Scientist: How does a helical minibinder grip a surface that is mostly small, nonpolar side chains, with an arginine and aromatic rings toward one end and aspartates at the other?

Colleague: That is the problem posed by this site on a putative repeat protein (TIGR04042 family) from Prauserella. Every structure and binding outcome here is a computer prediction, not a measurement.

Scientist: The target is: MPEVYFHVRWPDGVSRRFYSPSTVIEEHLRTGGRYRIGDFLERTRAALVVASERVAAVHGFPCGRAAATVVALDDLATDLPADAAVLVERFDR

The starting binder, our initial working design, is: DNSSEEIKRRLKAILGEMQRETVRISRKALRSTSSKRVKRLIRRIFIIIMEFLGDLFDIVENQ

This is the structural model for those sequences.
Amino acid sequence: MPEVYFHVRWPDGVSRRFYSPSTVIEEHLRTGGRYRIGDFLERTRAALVVASERVAAVHGFPCGRAAATVVALDDLATDLPADAAVLVERFDR
Amino acid sequence: DNSSEEIKRRLKAILGEMQRETVRISRKALRSTSSKRVKRLIRRIFIIIMEFLGDLFDIVENQ
């Protein structure tokens, strides 16, 4: 499956680009979807775990870039209140 | 060319080992501090290293 990038508008109005090693992320997030931060993190973690497991099956170790995406999302979410929401703007390849 | 494929296999094994060690060391470093500022720095370093290893892996795959 091809890698994909997803663009997310954070509550501060800044749009950020994140990497996924596969299009599985598009099964968990919708273009134009608005998600509370906790729900967003659950969805993205679920998708990136699946994607990383597929990479590991092919190459013998998990996807390092997928691990970096998870950490980046967690870092950016650290100071957000529980009711904060993000907007999924688009996917590109 | 069998030597080219052997080199590729060896490089991928090294990259996998580096990835595993980066995870192990980062976990240890995060457990060794209670400072939010230091934890943020450790996470930023982790992101940089894992993205670098991913770029190298892509280069090796395309040889």
């Amino acid at each position: 499956m091809p890698e994909v990038y997803f663009h997310v508008r954070w509550p501060d109005g800044v749009s950020r680009r994140f990497y996924s090693p596969s299009t599985v992320i598009e099964e968990h997030l919708r273009t134009g979807g608005r998600y509370r931060i906790g729900d967003f993190l659950e969805r993205t973690r679920a998708a990136l775990v699946v994607a990383s497991e597929r990479v590991a099956a092919v190459h013998g170790f998990p996807c390092g870039r997928a691990a970096a995406t998870v950490v980046a999302l967690d870092d950016l979410a650290t100071d957000l209140p529980a009711d904060a929401a993000v907007l999924v703007e688009r996917f590109d390849r | 060319d069998n030597s080219s494929e052997e080199i590729k296999r060896r490089l991928k094994a090294i990259l996998g080992e580096m990835q595993r060690e980066t995870v192990r060391i980062s976990r240890k470093a995060l457990r060794s501090t209670s400072s939010k500022r230091v934890k943020r720095l450790i996470r930023r370093i982790f992101i940089i290293i894992m993205e670098f290893l991913g770029d190298l892996f892509d280069i090796v795959e395309n040889q």

Mutations are always in the binder, and the partners we name are the target's. In the binder's second helix, F46 rests on A67 and V71, D55 pairs with R65, and E61 hydrogen-bonds to H59. Any binding penalty from F46->Y + D55->E + E61->Y?

Colleague: Yes, a large predicted penalty. The variant has no reliable placement on the target, so its contacts are unknown and the three mutations can't be separated.

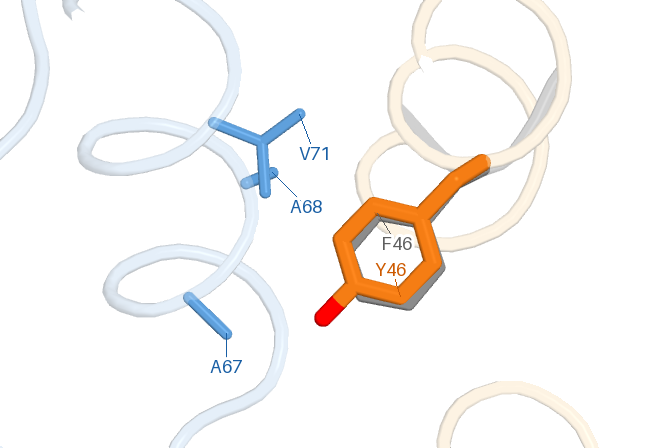
F46->Y beside target A67, A68 and V71, with the old side chain gray, the new one orange and the target blue. Only one of the repeated predictions is pictured each time, with dashes for its possible hydrogen bonds; some don't hold up in repeat predictions, and the text doesn't count them.

Scientist: Q19, in the first helix, lies against target F61 and G64 and hydrogen-bonds to the backbone of P62 and G64. Does Q19->E + F46->Y disrupt association?

Colleague: Yes, severely, in the model, and no dependable pose emerges. Glutamate lacks glutamine's hydrogen-bond donor, and tyrosine brings a hydroxyl to a nonpolar patch. Either could be costly.

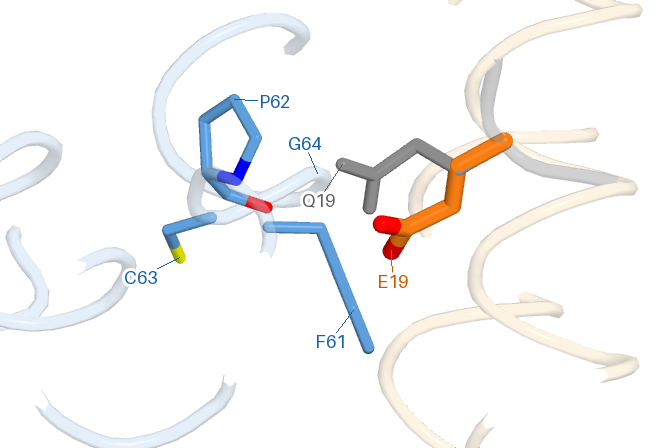
Q19->E near target F61, P62 and G64, overlaid on the working design's pose.

Scientist: In the second helix, I47 covers A68, V71 and A72, M50 meets G64, and G54 grazes R65. What does I47->T + M50->G + G54->F do to affinity?

Colleague: It reduces predicted affinity and leaves the pose uncertain. Lost nonpolar surface at 47 and 50, or crowding at 54, might explain it.

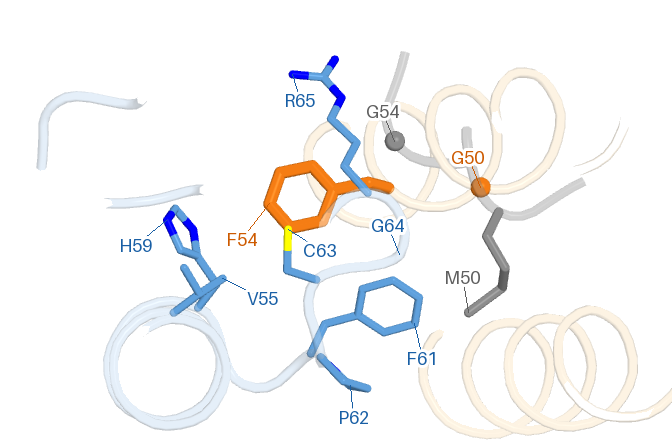
G54->F and M50->G near target F61, G64 and R65.

Scientist: R43 leans on V71, while F57, late in the same helix, contacts target H59 and F61. True or false: R43->L + F57->Y + E61->R would favor binding.

Colleague: False; it is predicted to disfavor binding strongly. With no trustworthy pose, I can only suspect the lost positive charge near the aspartates or the charge reversal beside H59.

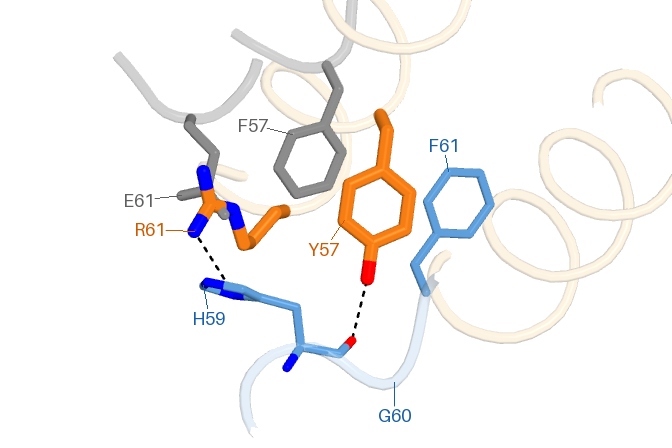
F57->Y and E61->R beside target H59 and F61.

Scientist: K12, in the first helix, just brushes target F61. Would K12->Y + F46->Q + F57->W be preferred over the working design?

Colleague: No, the working design is expected to bind far better. The variant's placement is unresolved. Two larger side chains may crowd target F61, and glutamine may suit V71 poorly.

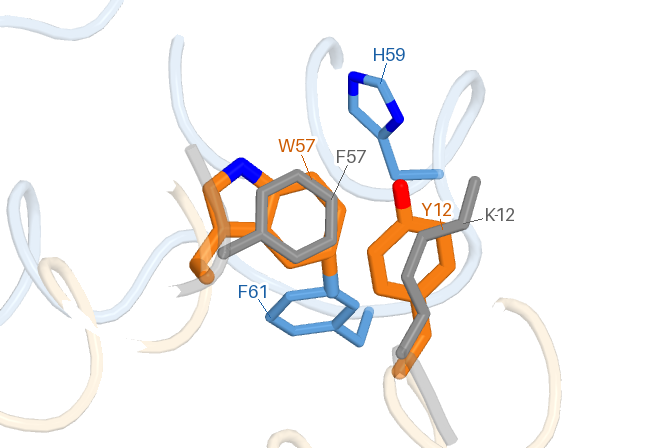
F57->W and K12->Y near target H59 and F61.

Scientist: Return to R43 and I47, both on V71, and E61 on H59. Would R43->D + I47->M + E61->I make a stronger or weaker candidate?

Colleague: Much weaker, by prediction, with no settled pose. Aspartate could repel the target's acidic end, and isoleucine can't keep the side-chain hydrogen bond to H59.

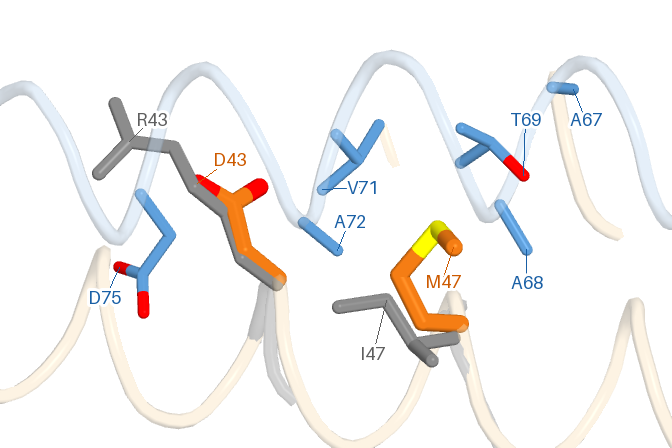
I47->M and R43->D near target A68, V71 and D75, overlaid on the working design's pose.

Scientist: E51, midway along the second helix, lightly touches R65 and A68. Any penalty from E51->Q + F57->W?

Colleague: Yes, a predicted penalty, and the docking is unclear. Tryptophan may be too bulky beside H59 and target F61, but neither mutation is isolated.

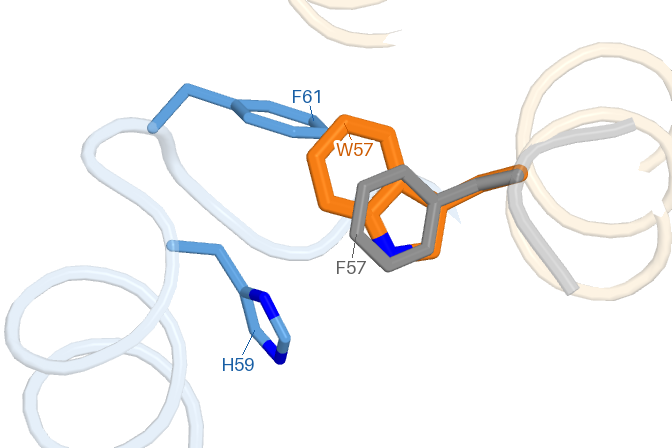
F57->W beside target H59 and F61.

Scientist: G54 has only that glancing contact with R65. Does G54->S disrupt association?

Colleague: No, modelled association is promoted, and this becomes the working design. Serine nestles against R65 and hydrogen-bonds to its backbone, though Q19 loses its bond to G64. A small hydroxyl apparently fills the gap well, and serine also suits a helix better than glycine.

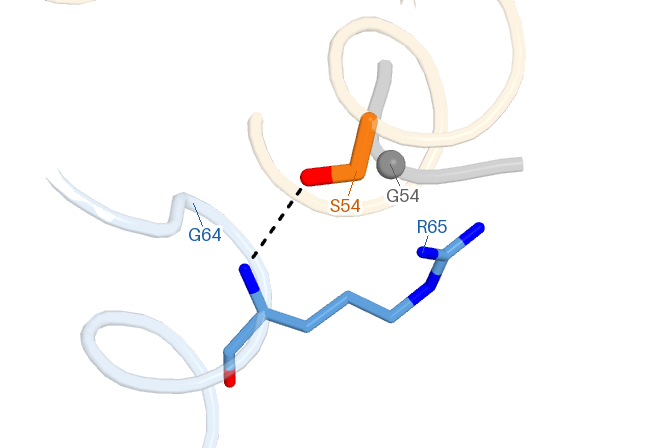
G54->S beside target G64 and R65.

Scientist: What does I47->K + M50->F do to affinity, given that these positions sit over A68, V71, A72 and G64?

Colleague: It sharply reduces predicted affinity, and no credible pose remains. Lysine may bury a charge on nonpolar surface, while phenylalanine may not fit against G64.

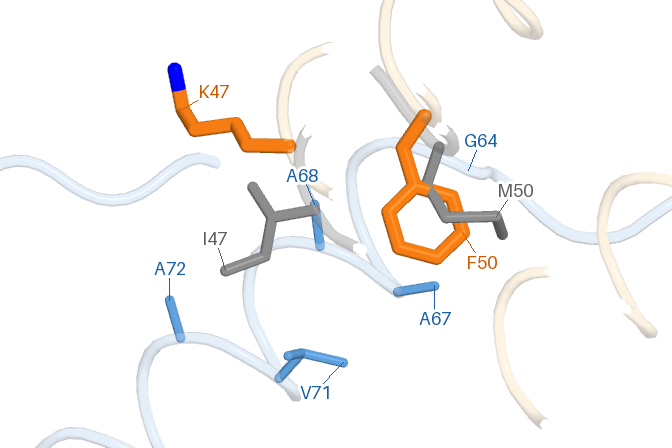
M50->F and I47->K near target G64, A68, V71 and A72.

Scientist: Q19 still touches target F61 and bonds to the P62 backbone. True or false: Q19->W would favor binding.

Colleague: False; the prediction is far worse, with no firm placement. The large, rigid indole probably can't fit against this loop as the slender amide does.

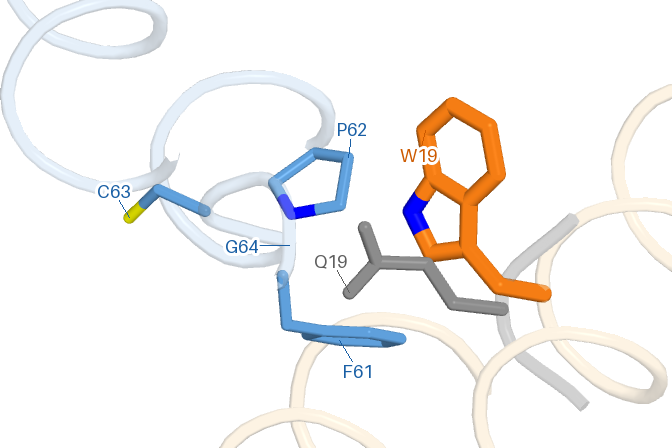
Q19->W beside target F61, P62 and G64.

Scientist: F46 still lies across A67 and V71. Would F46->T be preferred over the working design?

Colleague: No, the working design has much better computed binding, and the variant's pose is undetermined. Threonine is short, polar and a poor helix former. Tyrosine and glutamine also appear in losing variants, so an entirely nonpolar side chain seems to suit this spot.

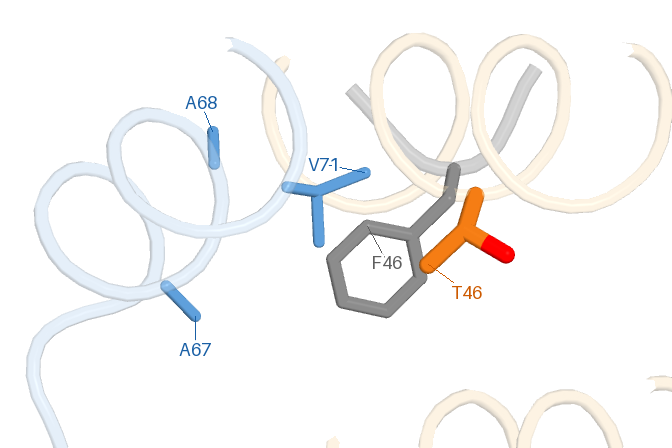
F46->T beside target A67, A68 and V71.

Scientist: R43 now contacts V71 and D75, and E51 skims R65 and A68. Is R43->K + E51->L a stronger or weaker candidate?

Colleague: Stronger, the model suggests, so both mutations join the working design. K43 keeps those contacts and adds a salt bridge to D74, while L51 settles onto R65 and A68. Elsewhere, binder R44 pairs with D75, K36 reaches T78, and Q19 regains its G64 bond. Charge pairing and nonpolar packing may both contribute.

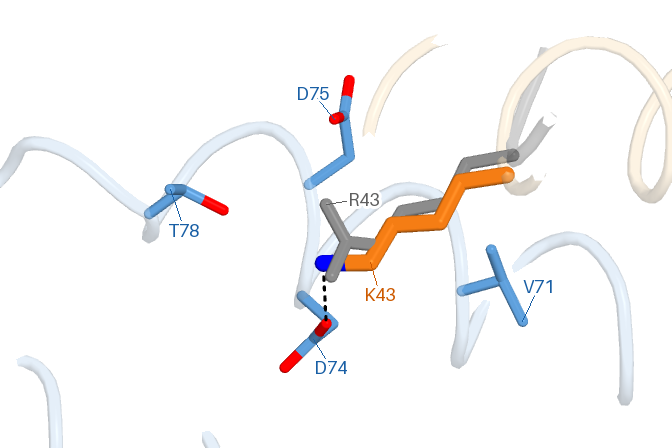
R43->K near target V71, D74 and D75.

Scientist: S26, in the first helix, has no lasting target contact. Any penalty from S26->R?

Colleague: Yes, predicted binding falls. Arginine only grazes V71, while the Q19 bond to G64 and the K36 contact with T78 disappear. Its bulk may nudge the binder out of position.

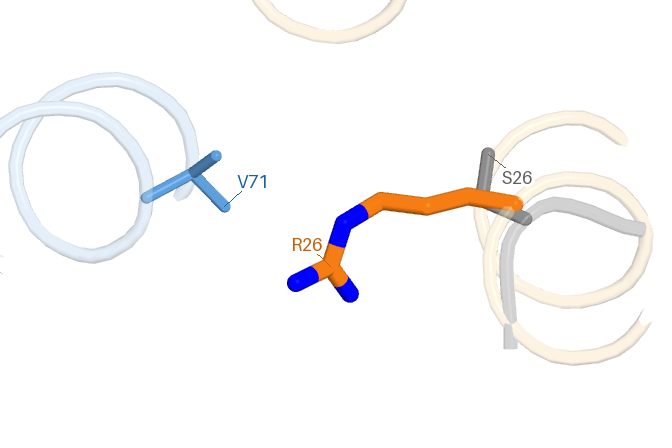
S26->R near target V71.

Scientist: R20 and R31, in the first helix, have no steady partners either, and F57 rests on target F61. Does R20->Q + R31->A + F57->I disrupt association?

Colleague: No, it is predicted to promote association, and all three enter the working design. I57 still meets target F61, Q20 brushes F61 and P62, and A31 stays clear. Yet Q19 loses both backbone bonds and K36 leaves T78, so the contacts don't explain the gain.

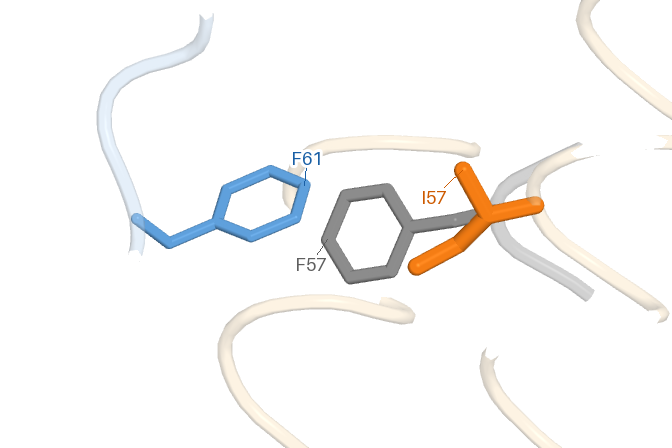
F57->I beside target F61.

Scientist: Q19 now only skims target F61, P62 and G64, while S54 bonds to the R65 backbone. What does Q19->D + S54->H do to affinity?

Colleague: It greatly reduces expected affinity, leaving no convincing pose. Histidine may be too large for serine's niche, and aspartate may place an unpaired charge by the loop.

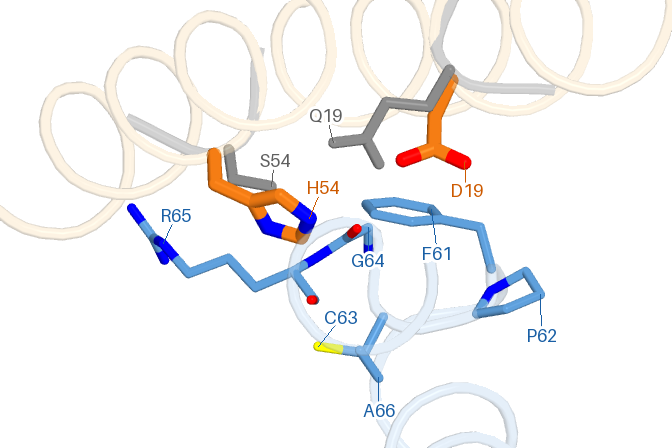
S54->H and Q19->D near target P62, G64 and R65, overlaid on the working design's pose.

Scientist: In the second helix, R40 pairs with D75, K43 pairs with D74, and M50 lightly meets G64, A67 and A68. True or false: R40->H + K43->I + M50->S would favor binding.

Colleague: False; predicted binding drops steeply, and the pose is doubtful. Giving up two salt bridges is a plausible cause, though M50->S could contribute.

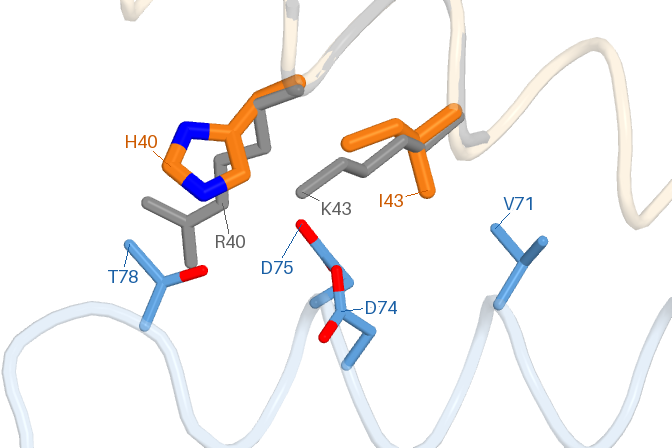
K43->I and R40->H near target V71, D74 and D75, overlaid on the working design's pose.

Scientist: Which design comes out best overall?

Colleague: The one carrying R20->Q + R31->A + R43->K + E51->L + G54->S + F57->I. Its modelled interface is confident, and its predicted binding is far better than the starting binder's.

Its sequence is: DNSSEEIKRRLKAILGEMQQETVRISRKALASTSSKRVKRLIKRIFIIIMLFLSDLIDIVENQ

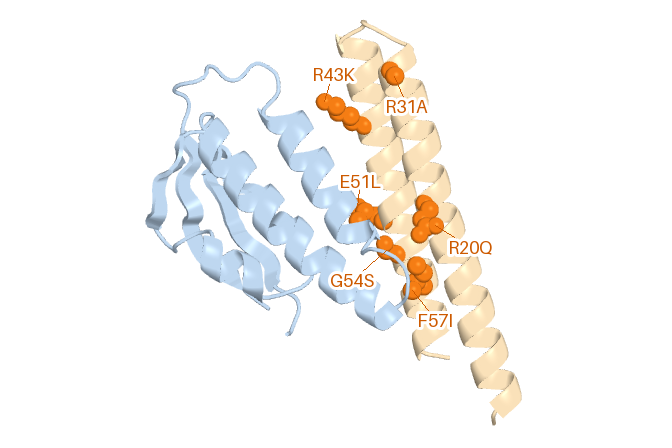
The final complex, with the target pale blue, the binder pale orange and the changed side chains as orange spheres.

Scientist: So what does this target want from a binder?

Colleague: The predictions favor a helix whose chemistry changes along its length. Positive binder residues K36, R40, K43 and R44 face target D74, D75 and D79. Nonpolar F46, I47 and L51 cover the target's alanines and V71. A small S54 bonds to the backbone of target R65, while binder D55 and D58 pair with that arginine's charge, and nonpolar I57 meets target F61.

They disfavor threonine at binder position 46, tryptophan at 19 and arginine at 26. Less certainly, since those mutations come in groups, they argue against polar groups at 47, rings at 54, tryptophan at 57 and removing positive charge opposite the aspartates.